# Side-chain changes in a minibinder against mitochondrial protein preY

The target is protein preY, mitochondrial.

Target sequence: MKTDLLDIIACPVCKGPLTLHGDSVAPDDAPDAGEVLTGTLTCSECNERYPIAEGIPNLLPPDMRDAEAGAGR

Starting minibinder: SKLEKFFVESILFEIEALAEKDEKKEGSLKKGYDILIEFAIDLYKEIEKNNKNLSKVSRQFFKLIFRMILSAKRRGNDLDVVYDILKMFYERL

Here is the predicted structure of the unmutated complex.
Amino acid sequence: MKTDLLDIIACPVCKGPLTLHGDSVAPDDAPDAGEVLTGTLTCSECNERYPIAEGIPNLLPPDMRDAEAGAGR
Amino acid sequence: SKLEKFFVESILFEIEALAEKDEKKEGSLKKGYDILIEFAIDLYKEIEKNNKNLSKVSRQFFKLIFRMILSAKRRGNDLDVVYDILKMFYERL
Repeated sequence: MKTDLLDIIACPVCKGPLTLHGDSVAPDDAPDAGEVLTGTLTCSECNERYPIAEGIPNLLPPDMRDAEAGAGR
Repeated sequence: SKLEKFFVESILFEIEALAEKDEKKEGSLKKGYDILIEFAIDLYKEIEKNNKNLSKVSRQFFKLIFRMILSAKRRGNDLDVVYDILKMFYERL
């Protein structure tokens, strides 16, 4: 995920801004070097959290999204 | 920007068309999602064909939309869930 994506999206619950918390980034020798691969988007207004997996966030509210693949990953 | 807005708008119209058909007959939610997903794939391919300089951020936005649709389908949500979120994005774009 490139950080510029934050300029296009918003919290689907409250329409507030989203902040990026990266857990892992693509290695320097990858085509997507420095991009966040896993992490969390957090709404600063309502504190709802949205997972990032494989460099793409899931912006469904928690009760409306499927479980992420694999336990904790 | 203009491509993201066009992508979202086109998907919103397709969801509206699917909802109108379902009003006339009881269609399967899975069938509705399968039609929507195929429409979105074809739309993305057309955008990519006609826009050789498509940015990585635009591609990530389109992938985000696909992930949301696929996740909503797997969770068994009504299409209204996807529609409402996409409507919000459209109004901001």

All structures and binding changes described here are computational predictions, not laboratory measurements.

## 1. L64R/N77Q

L64R/N77Q sharply decreases predicted affinity, so the starting design remains the baseline. Binder Leu64, in helix 3, rests against target Ile9, Pro57 and Leu59, while binder Asn77, in a loop, hydrogen-bonds to the backbone of target Met64. The variant cannot be placed reliably on the target. A charged arginine probably suits the nonpolar patch poorly, although the loop change may also contribute.

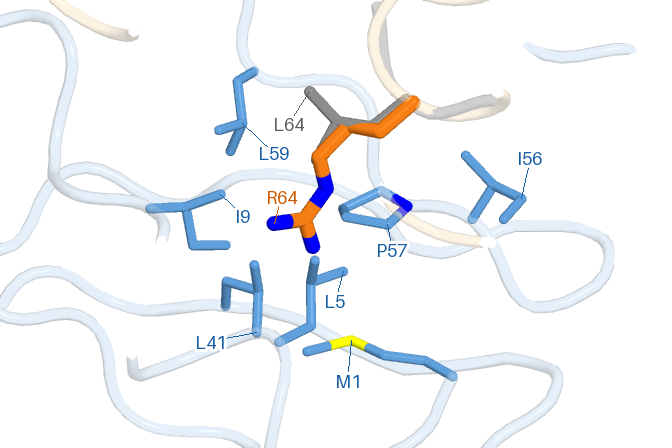
L64R overlaid on the baseline pose near target Ile9, Pro57 and Leu59, with the old side chain in gray, the new one in orange and target residues in blue. Here and below, any dashes link polar atoms that lie close in one sampled model; only those that persist from model to model count as bonds in the text.

## 2. L64E/L93I

The predicted effect of L64E/L93I is strongly negative, and the baseline stands. Again, no dependable binding pose emerges. The binder's terminal Leu93 only grazes target Ile8, so the likelier cause is glutamate at position 64, whose charge would be costly to bury against target Ile9, Pro57 and Leu59.

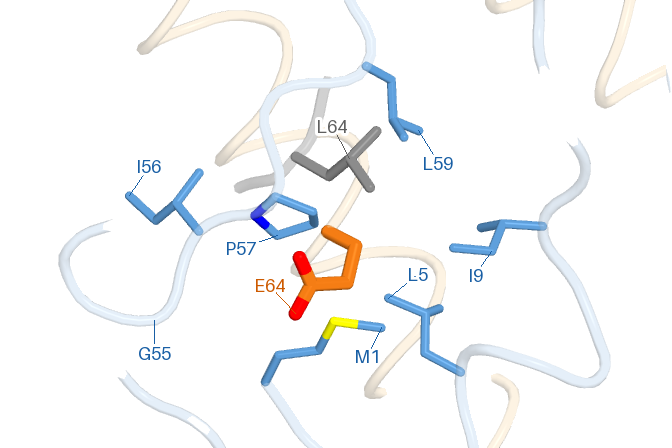
L64E beside target Ile9, Pro57 and Leu59.

## 3. V57A/M88Q

With V57A/M88Q, predicted affinity decreases substantially, and neither change is kept. In binder helix 3, Val57 touches target Lys2, Asp4 and Leu5, whereas alanine reaches only Asp4. In helix 4, Met88 lies against target Ala10, Pro12 and Lys15, of which glutamine retains only Lys15. Thinner packing at both sites may explain the result.

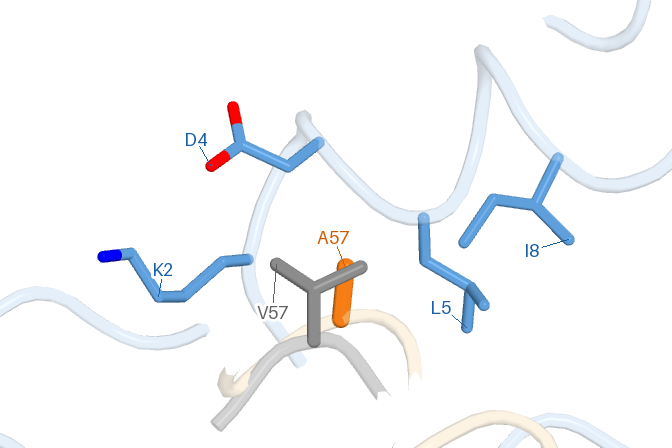
V57A with target Lys2, Asp4, Leu5 and Ile8.

## 4. L64W/S71N

L64W/S71N has a large negative predicted effect and is discarded. The variant's pose is too uncertain to assign contacts. Tryptophan may be too bulky for the space at target Ile9, Pro57 and Leu59. Asparagine could also disturb the hydrogen bonds that binder Ser71, in helix 3, makes with target Asn58 and Asp66.

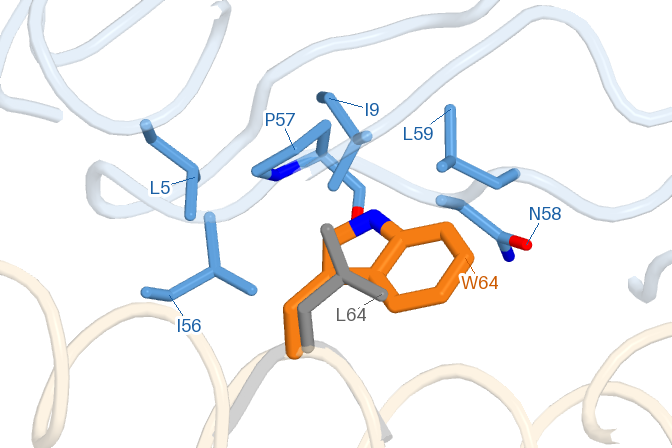
L64W overlaid on the baseline pose near target Ile9, Pro57 and Leu59.

## 5. L64T/M88V

Predicted affinity increases with L64T/M88V, which becomes the baseline. Binder Thr64 retains only target Pro57 from leucine's contacts, and binder Val88 keeps target Pro12 and Lys15 but releases Ala10. Elsewhere, binder Ile47 and Leu54 reach target Ile8, while binder Lys56 loses its salt bridge to target Glu35. The smaller side chains may let the helices settle differently, though the contacts do not clearly explain the gain.

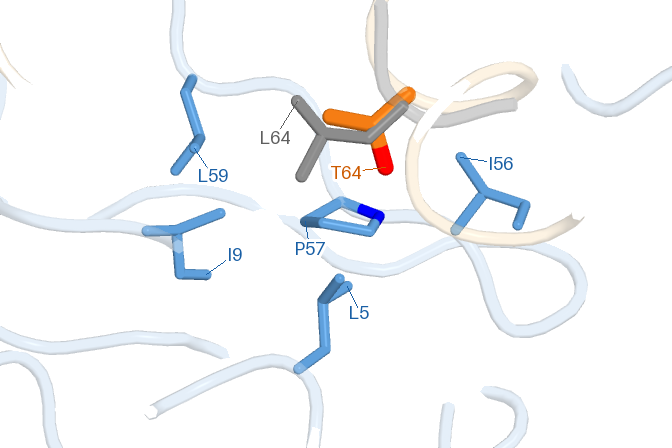
L64T near target Ile9, Pro57 and Leu59.

## 6. V57I/Q60H

V57I/Q60H produces a steep decrease in predicted affinity, leaving the baseline in place. Binder Ile57 trades target Lys2 for Ile8. Binder Gln60, in helix 3, hydrogen-bonds to target Glu35 and the Lys2 backbone, and histidine replaces these links with a bond to the target's Gly55 backbone. The shorter, more rigid ring may be unable to bridge the same partners, but its effect cannot be separated from that of isoleucine.

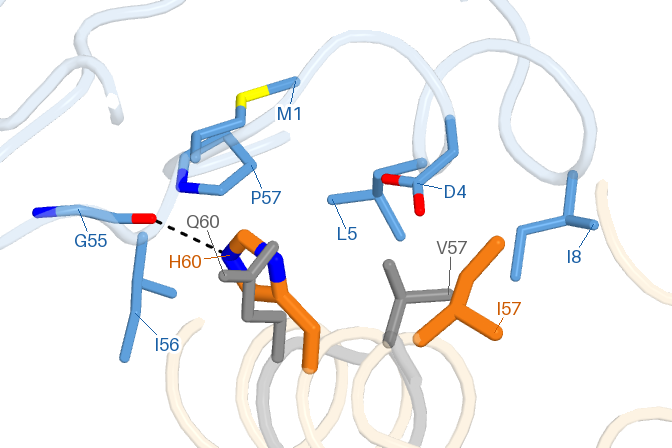
V57I/Q60H with target Met1, Asp4, Leu5, Ile8 and Gly55.

## 7. V81K/F89Q

For V81K/F89Q the predicted effect is positive, and both helix 4 changes join the baseline. Binder Phe89 lies against target Ile9, Ala10 and Leu59, whereas glutamine hydrogen-bonds to the Ala10 backbone. Binder Lys81 makes lighter contact with target Met64 than valine does. The salt bridge from binder Lys56 to target Glu35 returns, and the contacts of binder Ile47 and Leu54 disappear. Pairing an amide with the target's loop backbone plausibly offsets the lost aromatic packing.

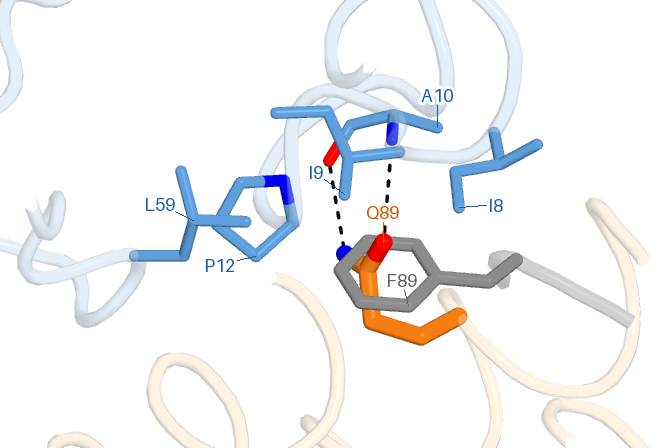
F89Q near target Ile9, Ala10 and Leu59.

## 8. K63V/R92K

K63V/R92K greatly decreases predicted affinity and is not adopted. In the baseline, binder Lys63 of helix 3 leans on target Ile56. Binder Arg92, in helix 4, hydrogen-bonds to the target's Asp7 backbone and covers Ile9 and Ala10. The variant has no trustworthy pose, so the cause is uncertain. Valine has less reach than lysine and is less favorable in a helix, either of which could matter.

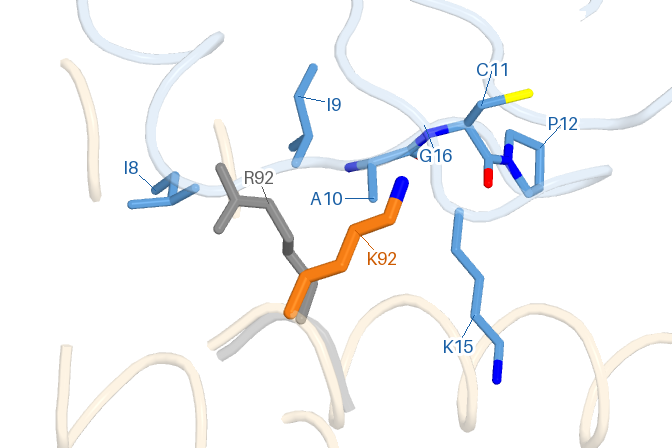
R92K overlaid on the baseline pose near target Ile8, Ile9 and Ala10.

## 9. L70R/L93Q

L70R/L93Q increases predicted affinity and is carried forward as the baseline. Binder position 70, in helix 3, makes no persistent target contact as either leucine or arginine. At the binder's terminus, Gln93 converts a glancing contact with target Ile8 into a hydrogen bond to its backbone. Binder Val57 and Gln60 also gain packing on target Ile8 and Leu5, respectively. The new bond is a plausible contributor, although an indirect effect of Arg70 remains possible.

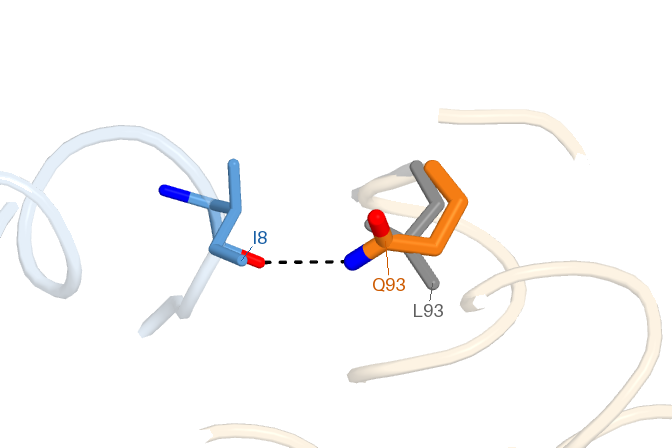
L93Q beside target Ile8.

## 10. K56S/R92K

Predicted affinity is essentially unchanged by K56S/R92K, and the baseline is retained. In binder helix 3, Ser56 gives up lysine's salt bridge to target Glu35 and only brushes Lys2. Binder Lys92 loses the bond to the target's Asp7 backbone but still covers Ile8, Ile9 and Ala10. Both polar links therefore appear dispensable here. This suggests that K63V drives the loss in step 8, although the baselines differ.

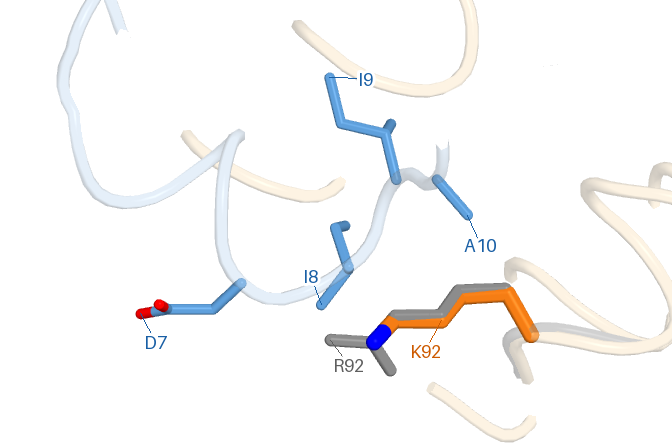
R92K with target Asp7, Ile8, Ile9 and Ala10.

## 11. R75L/I85T

The pair R75L/I85T has a strongly negative predicted effect and is dropped. Binder Arg75, in helix 3, extends across target Met64, Arg65 and Asp66, whereas leucine just skims the first two. In helix 4, Ile85 contacts target Pro12, Pro61 and Met64, and threonine keeps only Pro12. Binder Ser71 also loses its bonds to target Asp66. Both replacements seem too short to hold this end of the interface.

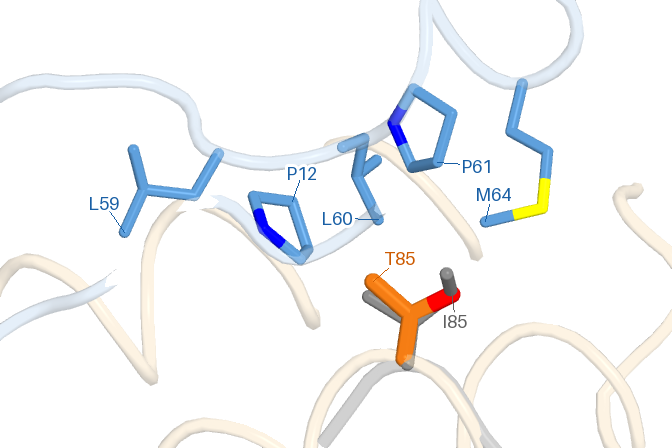
I85T near target Pro12, Pro61 and Met64.

## 12. F6Y/V57T

F6Y/V57T has a roughly neutral predicted effect, so the baseline stays. Binder position 6, in helix 1, has no lasting target contact with either ring. Binder Thr57 keeps target Asp4 but loses valine's contacts with Lys2, Leu5 and Ile8. Alanine shows a similar pattern in step 3, so reduced packing here does not by itself explain that earlier decrease.

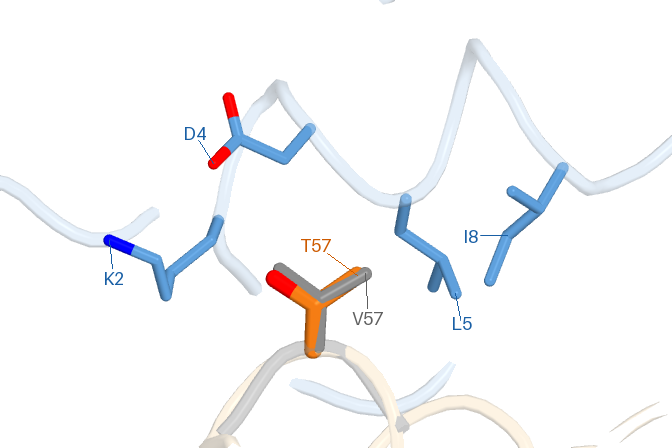
V57T with target Lys2, Asp4, Leu5 and Ile8.

## 13. F61Y/Q93E

A large decrease in predicted affinity follows F61Y/Q93E, and neither change is retained. Binder Phe61, in helix 3, sits against target Leu5, Ile8 and Ile9, but tyrosine contacts only Ile8. Binder Glu93 loses the bond to the target's Ile8 backbone. The pose shifts, bringing binder Tyr33, Ile35 and Leu36 onto the target. The added hydroxyl may fit the nonpolar patch poorly, and a charged glutamate cannot donate a hydrogen bond as glutamine can.

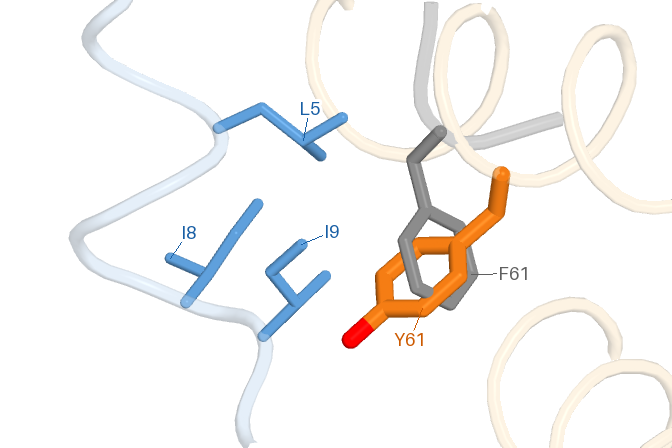
F61Y beside target Leu5, Ile8 and Ile9.

## 14. R75I/V88W

Under R75I/V88W, predicted affinity decreases steeply, and the baseline holds. Binder Ile75 keeps target Met64 and Arg65 but misses Asp66. Binder Trp88 adds target Cys14 to the existing Pro12 and Lys15 contacts, yet the distant binder residues Val57 and Gln60 lose packing on target Lys2. The large ring may displace the binder, or removing Arg75 may be costly, as step 11 also suggests.

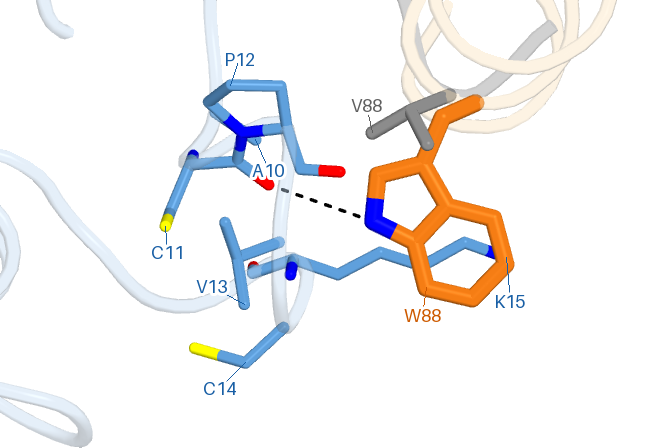
V88W near target Pro12, Cys14 and Lys15.

## 15. F61M/R67A

The predicted effect of F61M/R67A is negative, so the pair is set aside. Binder Met61 keeps target Leu5 and Ile8 but loses Ile9. Binder Arg67, in helix 3, hydrogen-bonds to the backbone of target Ala53 and Ile56 and lies along Ile56 and Asn58. Alanine cannot make those bonds and hardly reaches the loop. Either loss could account for the result.

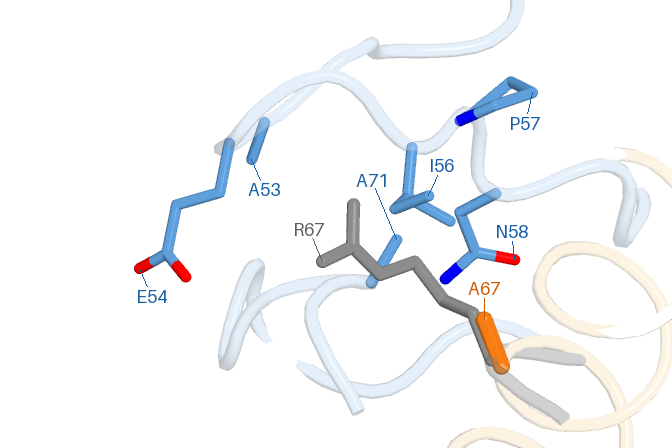
R67A with target Ala53, Ile56, Pro57 and Asn58.

## 16. V82P/R92M

V82P/R92M decreases predicted affinity and is not carried forward. Binder Val82 has only marginal contact with target Met64, but proline at this position may distort helix 4. Binder Met92 retains target Ala10 while losing Ile8, Ile9 and the Asp7 backbone bond. Because lysine gives up that bond without apparent cost in step 10, lost packing or helix distortion is the likelier explanation.

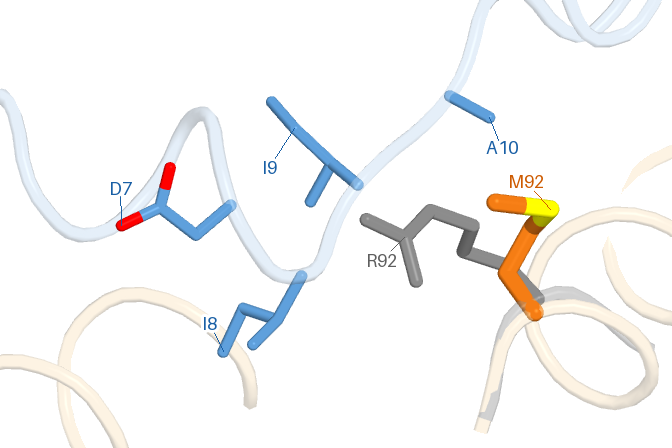
R92M with target Asp7, Ile8, Ile9 and Ala10.

## 17. R74Y/Q89Y

With R74Y/Q89Y, the predicted effect is strongly negative, and the baseline is kept. Binder Arg74, in helix 3, forms a salt bridge with target Asp66, whereas tyrosine only grazes target Arg73. Binder Tyr89 loses the bond to the target's Ala10 backbone and finds no stable replacement. Binder Ser71 also releases target Asp66, so polar anchors appear to weaken on both helices.

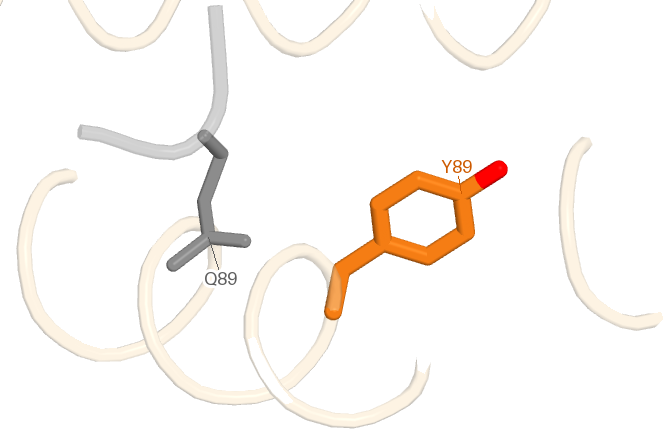
Q89Y, with the old binder overlaid on the new pose and no target residue near enough to be drawn.

## 18. R74E/Q89V

Predicted affinity decreases sharply with R74E/Q89V, which is rejected. Binder Glu74 puts a negative charge beside target Asp66, and binder Ser71 again loses its bonds to that residue. Binder Val89 touches target Leu59 and makes a backbone-to-backbone hydrogen bond with target Ala10. Since position 89 stays engaged, replacing the salt bridge with repulsion is the more plausible cause.

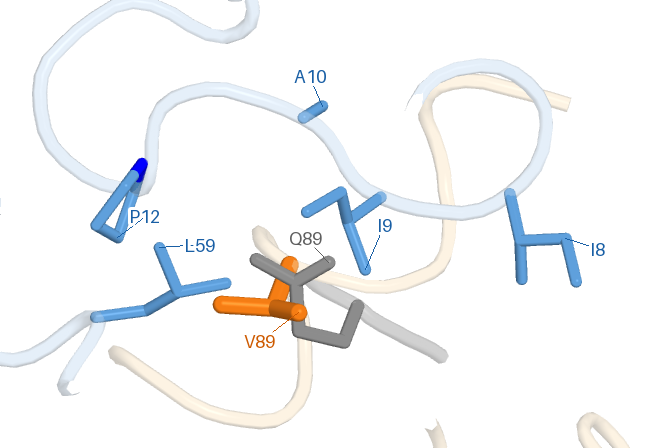
Q89V near target Ala10 and Leu59.

## 19. Q60M/R67L

Q60M/R67L has a negative predicted effect and leaves the baseline unchanged. Binder Met60 still touches target Met1, Lys2 and Leu5, but loses Ile56 and the bonds to Glu35 and the Lys2 backbone. Binder Leu67 preserves packing on target Ile56 and Asn58 without arginine's backbone bonds. Much of the packing survives, which suggests that hydrogen bonding matters at one or both positions.

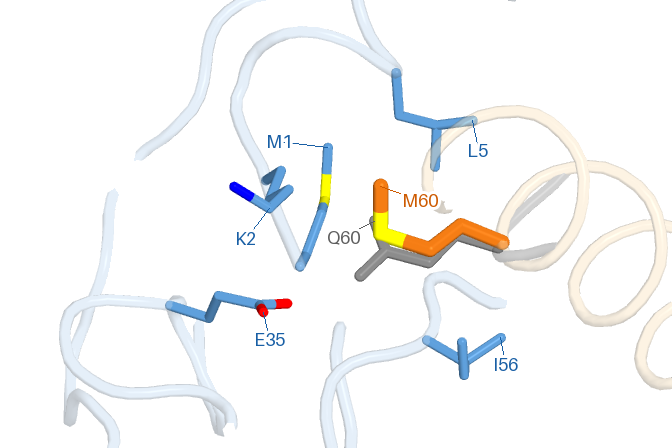
Q60M with target Met1, Lys2, Leu5, Glu35 and Ile56.

## Final design and the target's preferences

The best design is the baseline from step 9, carrying L64T/L70R/V81K/M88V/F89Q/L93Q. Its predicted affinity is far higher than that of the starting design, and its interface is modelled with confidence.

Final minibinder: SKLEKFFVESILFEIEALAEKDEKKEGSLKKGYDILIEFAIDLYKEIEKNNKNLSKVSRQFFKTIFRMIRSAKRRGNDLDKVYDILKVQYERQ

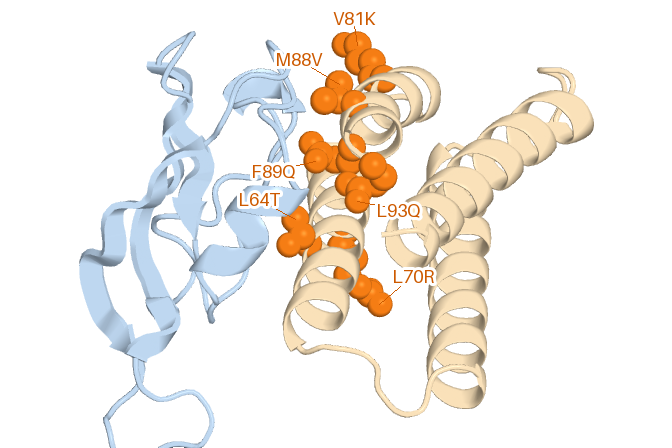
The final complex, with the target in pale blue, the binder in pale orange and side chains that differ from the start as orange spheres.

Binder helices 3 and 4 carry most of the interface. Because the changes come in pairs, preferences at individual positions are inferences. The predictions favor nonpolar packing from binder Phe61 on target Leu5, Ile8 and Ile9, and from binder Ile85 on target Pro12, Pro61 and Met64. Compact, uncharged side chains suit binder position 64, where threonine meets target Pro57 and Leu59, and position 88, where valine meets target Pro12 and Lys15.

Around these patches, the predictions favor hydrogen-bond donors that reach the target's backbone: binder Gln60 to Lys2, Arg67 to Ala53 and Ile56, Gln89 to Ala10, and Gln93 to Ile8. Target Asp66 appears best served by binder Ser71 and the positive charge of Arg74, with Arg75 alongside. Long side chains at binder positions 63 and 92 also seem useful, while serine at 56 and threonine at 57 are tolerated.

The predictions disfavor charge or great bulk at binder position 64, tyrosine at 61, tryptophan at 88 and proline within helix 4. They also argue against an acidic residue facing target Asp66, and against nonpolar replacements for binder Gln60, Arg67 or Arg75.